Nanobody substitutions against a MarR family regulator

The target is an EPS-associated transcriptional regulator of the MarR family from Gammaproteobacteria, or possibly one domain of it. The site spans helices, strands and adjoining loops, mixing polar and hydrophobic side chains. All structures and binding outcomes here are computational predictions, and none is measured.

Target sequence: MSDERRYRLLKLLCEQPQASQRQLSQALGISVGSLNYAVNALIDRGWVKANNFRNSRNKLAYAYLLTPSGIDAKARIAVRFLKRKMDEYEALEQEIAQLKAEVAEMNDRPSVNAHPPTDAARDDLSKTDAS

Starting nanobody: QVQLVESGGGLVQAGASLRLSCAASGSLLSSIFATIGWYRQAPGKQRELVAAILFQAGNTNYADSVKGRFTISRDRAKNMVYLQMNSLKPEDTAVYYCNFGLQDGGYDYESWGQGTQVTVSS

Computed backbone of the complex, before any changes:
């Protein structure tokens, strides 16, 4: 599972402890089966645990919470994810700057490919002839 | 849906041990909220929770009357849940039922096994 998806899952568990499997899977854009697999992987890493929520009519209810290790992991993953996004943003800024320069050059010299060299060099009639 | 088949009940003397098994099947077992538990019902009493396990995560819960004597466990590869019952008392005499429960976003699904008799003689 990617760092981005891990971060988003950890964040959703913190922010929406009462969300259903369907709600969580839809927010992440994955199947319920993939969600269950992903949460179990976080449990195996020790980043997420289940706590009893309440006992109603002899039924147990559970909420999935981050452990202290999970909170630390979320922070480290967030920093890596942010750095990757900042790198992507800088690359996009450079691309936009290059496109702006290309457009500005077209405005300074419109029809650059359609015009011959400057007309100031257009010579008088006596230059050629030969006939 | 979920099917549950219990085994392991019987007649034993006080102080003895029994191990109950519950074979579970169905796709809902993969849910992170799937719970399998053991309930019991003695004659003239209401059915009560004995022990439960969150099938995927492994969290357990026990009734006070059985803490220290009973242990619930599961084998995810075999879809089995076990109840090890040690230091049995006559008060543990009951029909024991395996139960599957799933609570998810207001949806409740529950399934019961047919039960197995445990009788502890004094």
């Amino acid at each position: 599972m990617s760092d981005e998806r891990r971060y988003r899952l950890l964040k959703l568990l913190c922010e929406q402890p009462q969300a259903s499997q369907r709600q969580l899977s839809q927010a992440l854009g994955i199947s319920v089966g993939s969600l269950n697999y992903a949460v179990n992987a976080l449990i195996d890493r020790g980043w997420v645990k289940a706590n009893n929520f309440r006992n109603s009519r002899n039924k147990l209810a559970y909420a999935y919470l981050l452990t202290p290790s999970g909170i630390d992991a979320k922070a480290r993953i967030a920093v890596r994810f942010l750095k990757r996004k900042m790198d992507e943003y800088e690359a996009l800024e450079q691309e936009i700057a290059q496109l702006k320069a290309e457009v500005a050059e077209m405005n300074d010299r419109p029809s650059v490919n359609a015009h011959p060299p400057t007309d100031a060099a257009r010579d008088d009639l006596s230059k050629t002839d030969a006939s | 849906q979920v099917q549950l088949v219990e085994s392991g009940g019987g007649l034993v003397q006080a102080g003895a041990s029994l191990r109950l098994s519950c074979a579970a099947s169905g796709s809902l077992l993969s849910s992170i909220f799937a719970t399998i538990g053991w309930y019991r019902q003695a004659p003239g009493k209401q059915r009560e929770l004995v022990a439960a396990i969150l099938f995927q995560a492994g969290n357990t819960n026990y009734a006070d009357s059985v803490k220290g004597r009973f242990t619930i466990s599961r084998d995810r590869a075999k879809n089995m849940v076990y109840l090890q019952m040690n230091s049995l008392k006559p008060e543990d005499t009951a029909v024991y039922y395996c139960n599957f429960g799933l609570q998810d976003g207001g949806y409740d699904y529950e399934s019961w096994g047919q039960g197995t008799q445990v009788t502890v003689s004094s």

Numbering runs sequentially along each chain, without an antibody scheme. Substitutions are always in the binder, and each variant is built from and compared with the running best, initially the starting nanobody. Its CDR1 lies against target Gln21, Asn36, Val39 and Tyr64, its CDR2 reaches from target Asn40 to the strands, and its CDR3 meets target Ser20 and Gln21.

The first variant combines Ser31 to Gly and Phe33 to Gly in CDR1 with Gln56 to Arg in CDR2. Predicted affinity is far lower. Originally, Ser31 and Gln56 hydrogen-bond to target Gln21 and Asn40, respectively, and Phe33 rests against target Gln21 and Tyr64. The variant has no reliable binding position, so the loss cannot be traced to one substitution.

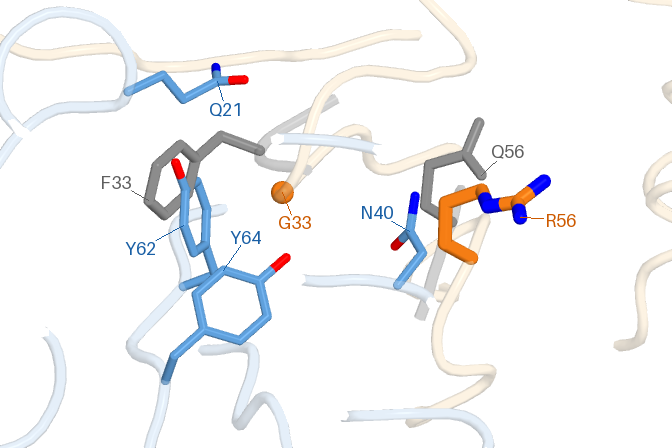
Phe33 to Gly and Gln56 to Arg near target Gln21, Asn40, Tyr62 and Tyr64, with old side chains gray, new ones orange and target residues blue. Here and below, any dashes link polar atoms that lie close in one sampled model; the text follows the consensus of the predictions, so the two can differ.

With Ser31 to Asn, the modelled interaction is about the same. Asparagine keeps the hydrogen bond to target Gln21, suggesting that either small polar residue can fill this role. The starting design remains the running best.

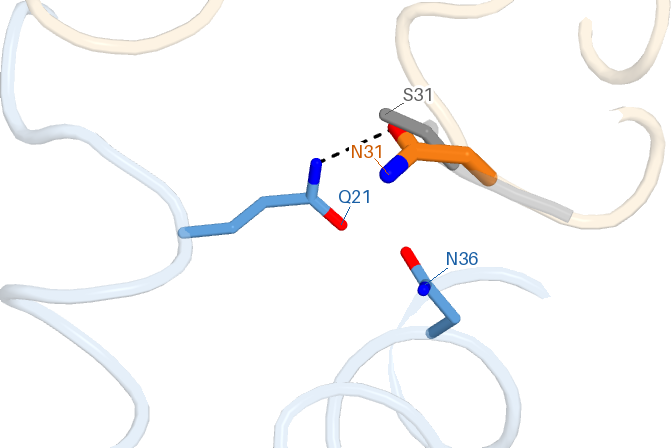
Ser31 to Asn beside target Gln21 and Asn36.

Changing Phe33 to Asp leaves predicted affinity essentially unchanged. The ring's packing on target Gln21 and Tyr64 gives way to a hydrogen bond and packing with target Tyr62. Binder Thr35 and Leu49 gain contacts with target Phe53 and Asn55, while binder Asp104 loses its hold on target Ser20 and the Gln21 backbone. These changes may offset one another, and Phe33 stays.

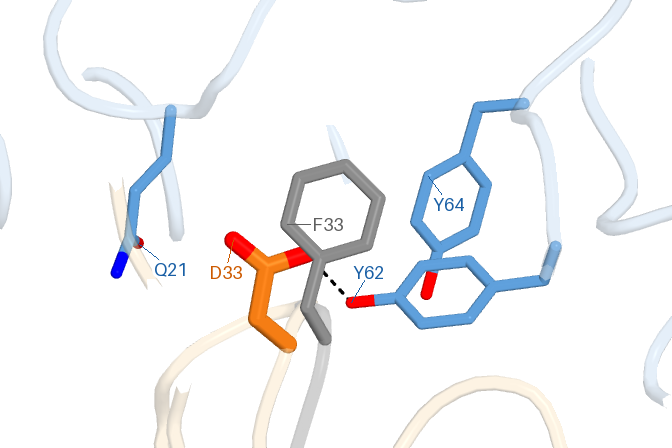
Phe33 to Asp near target Gln21, Tyr62 and Tyr64.

Together, Ala57 to Trp in CDR2 and Asp104 to Tyr and Gly105 to Leu in CDR3 are expected to hurt greatly. In the running best, Ala57 sits against target Tyr64, Asp104 hydrogen-bonds to target Gln21, and Gly105 grazes target Ser20. No dependable complex emerges with the larger residues. Crowding is a possible cause, as is loss of the aspartate's bonds.

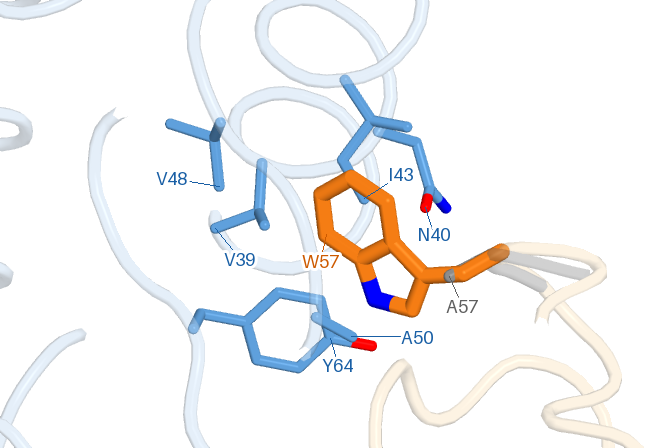
Ala57 to Trp, overlaid on the earlier design's pose, near target Val39, Ile43, Ala50 and Tyr64.

Ser31 to Gly, made alone, gives higher predicted affinity. The hydrogen bond to target Gln21 disappears, and glycine only brushes target Gln21 and Asn36. Elsewhere, binder Phe33 gains packing on target Ser20, Gln56 packs against target Asn40, and the Asp104 backbone bonds to target Arg22 as that residue's packing on Ser20 is lost. Glycine's flexibility may let the loops settle differently. This variant becomes the running best.

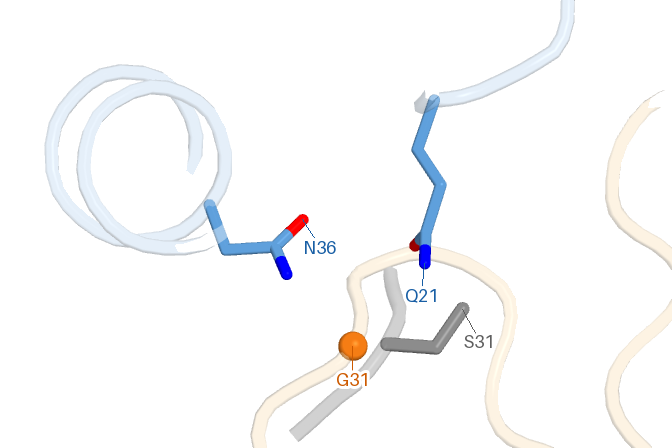
Ser31 to Gly beside target Gln21 and Asn36.

When Phe33 to Asn is paired with Asp104 to Glu, the modelled interaction gets weaker. Asn33 hydrogen-bonds to target Gln21 but gives up the ring's packing across target Ser20, Gln21, Tyr62 and Tyr64. Glu104 retains the salt bridge that aspartate makes with target Arg22 and bonds to the backbone of target Gln21 and Arg22, but no longer packs on them. CDR2 also loses hydrogen bonds to target Asn52. Neither substitution is kept.

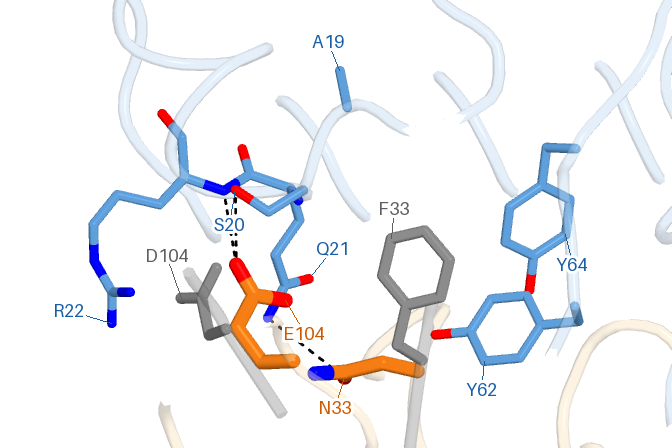
Asp104 to Glu and Phe33 to Asn near target Ser20, Gln21, Arg22, Tyr62 and Tyr64.

For Asp104 to Glu by itself, predicted affinity is much lower. Glutamate merely packs on target Gln21, without the salt bridge or hydrogen bonds to target Arg22, and binder Ala57 leaves target Tyr64. Since the charge is unchanged, the extra methylene probably fits this spot poorly. The smaller loss in the preceding pair suggests that Asn33 partly accommodates it.

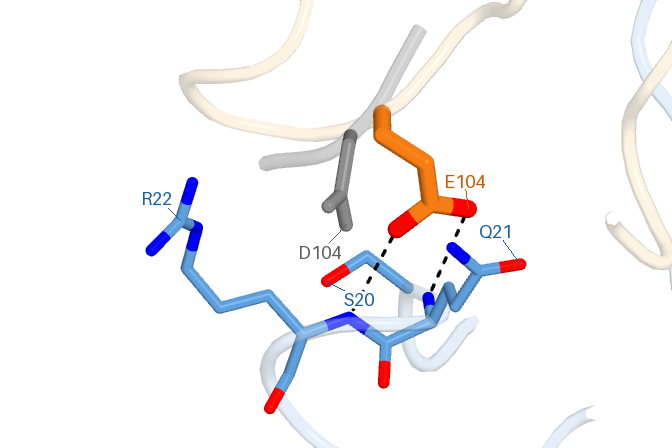
Asp104 to Glu beside target Ser20, Gln21 and Arg22.

Ser30 to Gly in CDR1 with Gln56 to Leu in CDR2 is expected to help. Ser30 has only marginal contact with the target, whereas the Gly30 backbone hydrogen-bonds to target Asn36. Gln56 packs on target Asn40 alone, while leucine extends across Asn36, Val39, Asn40 and Ile43, a helix face whose aliphatic residues plausibly suit it. Binder Ile32 gains packing on target Leu35 but loses its backbone bond to Asn36. Both substitutions enter the running best, with their separate contributions unresolved.

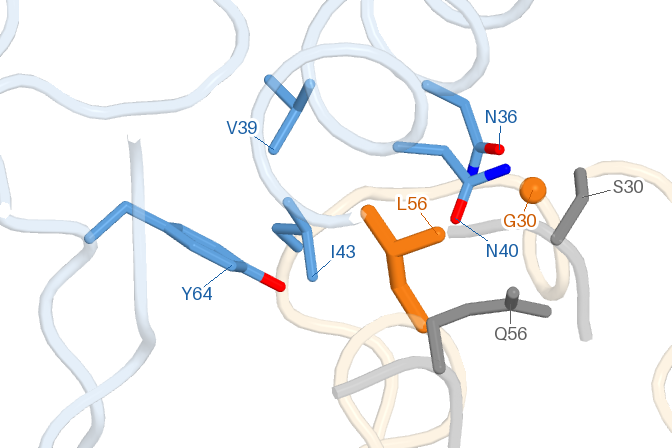
Gln56 to Leu and Ser30 to Gly near target Asn36, Val39, Asn40 and Ile43.

The next variant carries Leu54 to Lys, Asn59 to Ser and Thr60 to Val, all in CDR2. Its modelled interaction is far weaker. Beforehand, Leu54 lies on target Tyr62 and Tyr64, Asn59 hydrogen-bonds to the target's Ala50 backbone and Asn52, and the Thr60 backbone also bonds to that asparagine. The variant finds no convincing placement. A charge at a hydrophobic contact and a shortened polar side chain could both contribute.

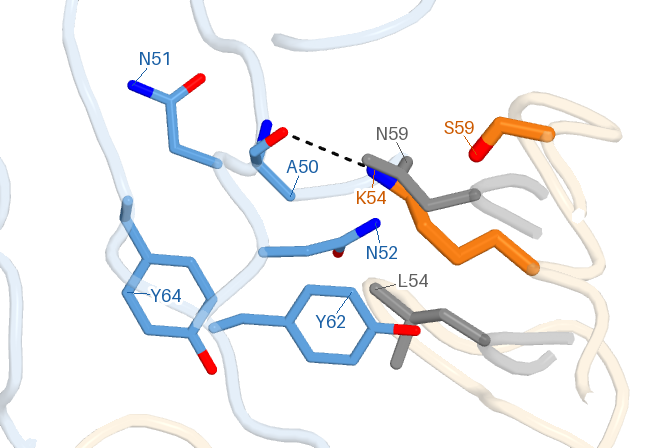
Asn59 to Ser and Leu54 to Lys near target Ala50, Asn52, Tyr62 and Tyr64.

Asp104 to Glu, now on the design carrying Gly30 and Leu56, is expected to hurt severely. Here aspartate packs on target Gln21 and Arg22 and bonds to the Arg22 backbone, while glutamate yields no trustworthy binding geometry. The repeated loss supports a need for the shorter side chain, and Asp104 stays.

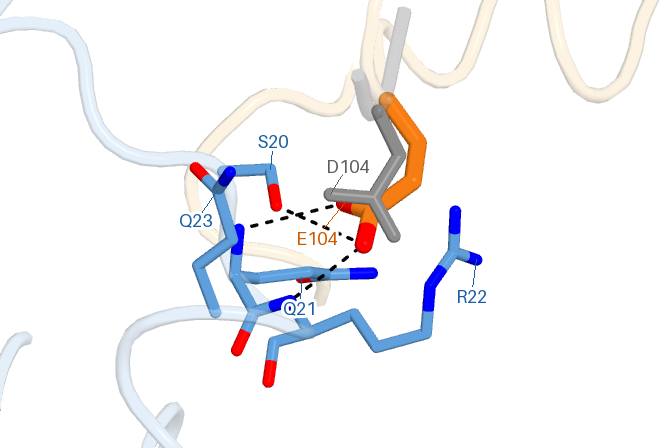
Asp104 to Glu near target Ser20, Gln21, Arg22 and Gln23.

With Leu29 to Ile and Gly31 to Asn in CDR1, plus Ala52 to Asn in CDR2, the modelled interaction gets stronger. Asn31 packs against target Gln21, which glycine only skims. Neither residue at position 29 contacts the target consistently, and binder Asn52 gives up alanine's faint contact with target Tyr62. Binder Gln103 gains packing on target Lys59 and Ala61, while several other contacts lapse, including the bond from binder Asn59 to target Asn52. The contacts do not clearly explain the gain, and asparagine at 31 was neutral in place of serine earlier. All three substitutions pass into the running best.

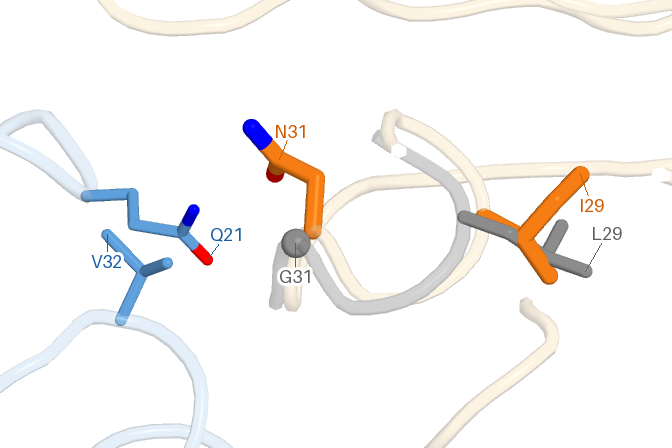
Gly31 to Asn and Leu29 to Ile, with target Gln21 and Val32.

Combining Gly30 to Thr, Leu54 to Arg and Leu56 to Asn makes predicted affinity far lower. The replaced residues supply a backbone bond to target Asn36, packing on target Tyr62 and Tyr64, and packing on target Val39, Asn40 and Ile43, respectively. The variant cannot be placed with confidence. Exchanging both leucines for polar residues probably costs hydrophobic contact, and threonine may also restrict CDR1.

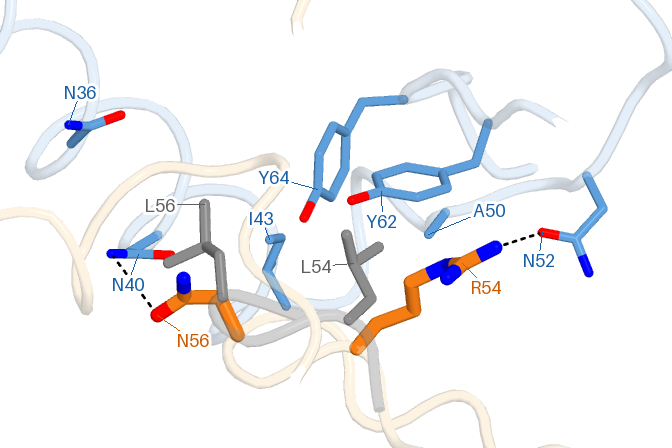
Leu56 to Asn and Leu54 to Arg near target Asn40, Ile43, Tyr62 and Tyr64.

Ile32 to Gln with Leu56 to Gln weakens the modelled interaction substantially. The binder shifts on the target. Gln32 still packs on target Asn36 and Val39 but loses isoleucine's packing on Leu35 and Tyr64, and Gln56 has no lasting contact. Neighbouring CDR1 residues lose contacts too. Earlier designs tolerate Gln56, which casts suspicion on position 32, although this pair does not isolate it. Both aliphatic residues stay.

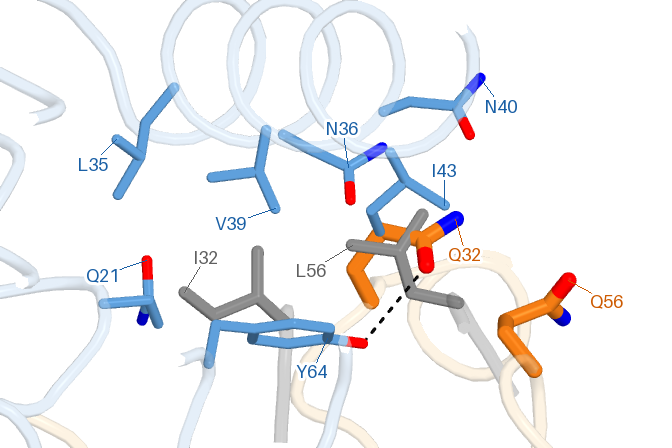
Ile32 to Gln and Leu56 to Gln near target Leu35, Val39, Ile43 and Tyr64.

Phe33 to Tyr, together with Asp108 to His in CDR3, makes little difference to predicted affinity. Tyrosine keeps most of the ring's packing and adds a hydrogen bond to the backbone of target Ala19. Histidine replaces salt bridges to target Arg57 and Lys59 with a hydrogen bond and packing on Arg57. The effects may cancel or may each be small, and the running best is unchanged.

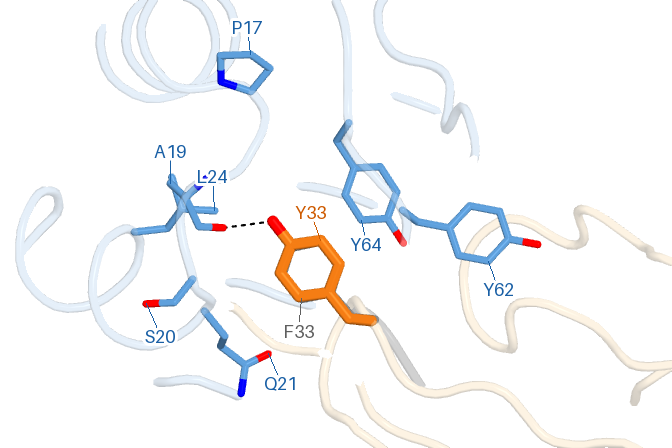
Phe33 to Tyr near target Ala19, Ser20, Tyr62 and Tyr64.

A variant with Thr35 to Lys in CDR1, Leu54 to Phe in CDR2 and Gly105 to Ala in CDR3 has much lower predicted affinity. Lys35 keeps threonine's packing on target Tyr62 and bonds to target Asn52, and Ala105 sits more fully against target Ser20. Phe54 retains target Tyr62 but trades Tyr64 for Ala50 and Asn51, while binder Asn59 and Asn61 both lose contact with Tyr62. The larger side chains may disturb the fit around this tyrosine despite the new contacts.

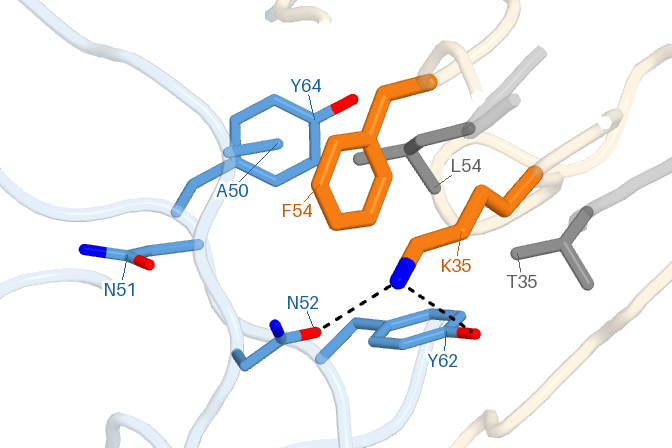
Leu54 to Phe and Thr35 to Lys near target Ala50, Asn51, Asn52, Tyr62 and Tyr64.

The overall best design differs from the start by Leu29 to Ile, Ser30 to Gly, Ser31 to Asn, Ala52 to Asn and Gln56 to Leu. Its predicted affinity is far higher than the starting design's, and its interface is modelled with confidence.

Final nanobody: QVQLVESGGGLVQAGASLRLSCAASGSLIGNIFATIGWYRQAPGKQRELVANILFLAGNTNYADSVKGRFTISRDRAKNMVYLQMNSLKPEDTAVYYCNFGLQDGGYDYESWGQGTQVTVSS

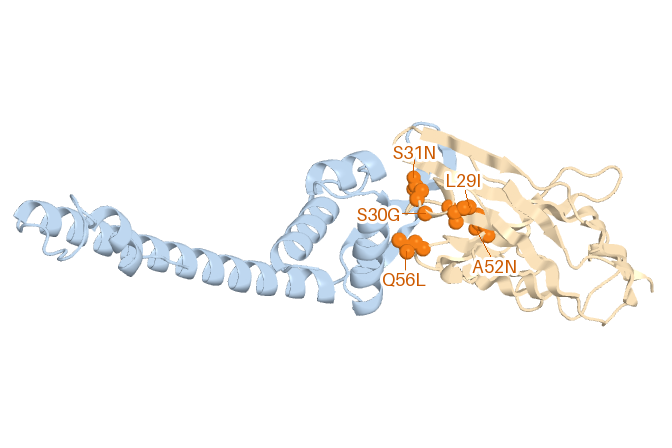
The whole final complex, with the target pale blue, the binder pale orange and side chains that differ from the start as orange spheres.

Against this target, the predictions favor a hydrophobic core of aliphatic binder residues: Ile32 on target Leu35, Val39 and Tyr64, Leu54 on target Tyr62 and Tyr64, and Leu56 on target Val39 and Ile43. Binder Phe33 also covers the tyrosines, although variants with Tyr or Asp there fare about as well in their own backgrounds. Small or modest polar residues suit positions 30 and 31, where the preference appears to depend on the rest of the design.

Around this core, the predictions favor binder Asp104 at the backbone near target Gln21, the clearest single-residue preference. Further polar contacts come from binder Asn59 to the target Ala50 backbone, Asn61 to target Tyr62, framework Arg76 to target Asn40, and Asp108 to target Arg57 and Lys59, though none is tested alone. The predictions argue against lengthening Asp104, even with its charge preserved. On evidence from combined substitutions only, they also disfavor a polar residue at 32, a charged or bulkier one at 54, and enlarging several interface side chains at once.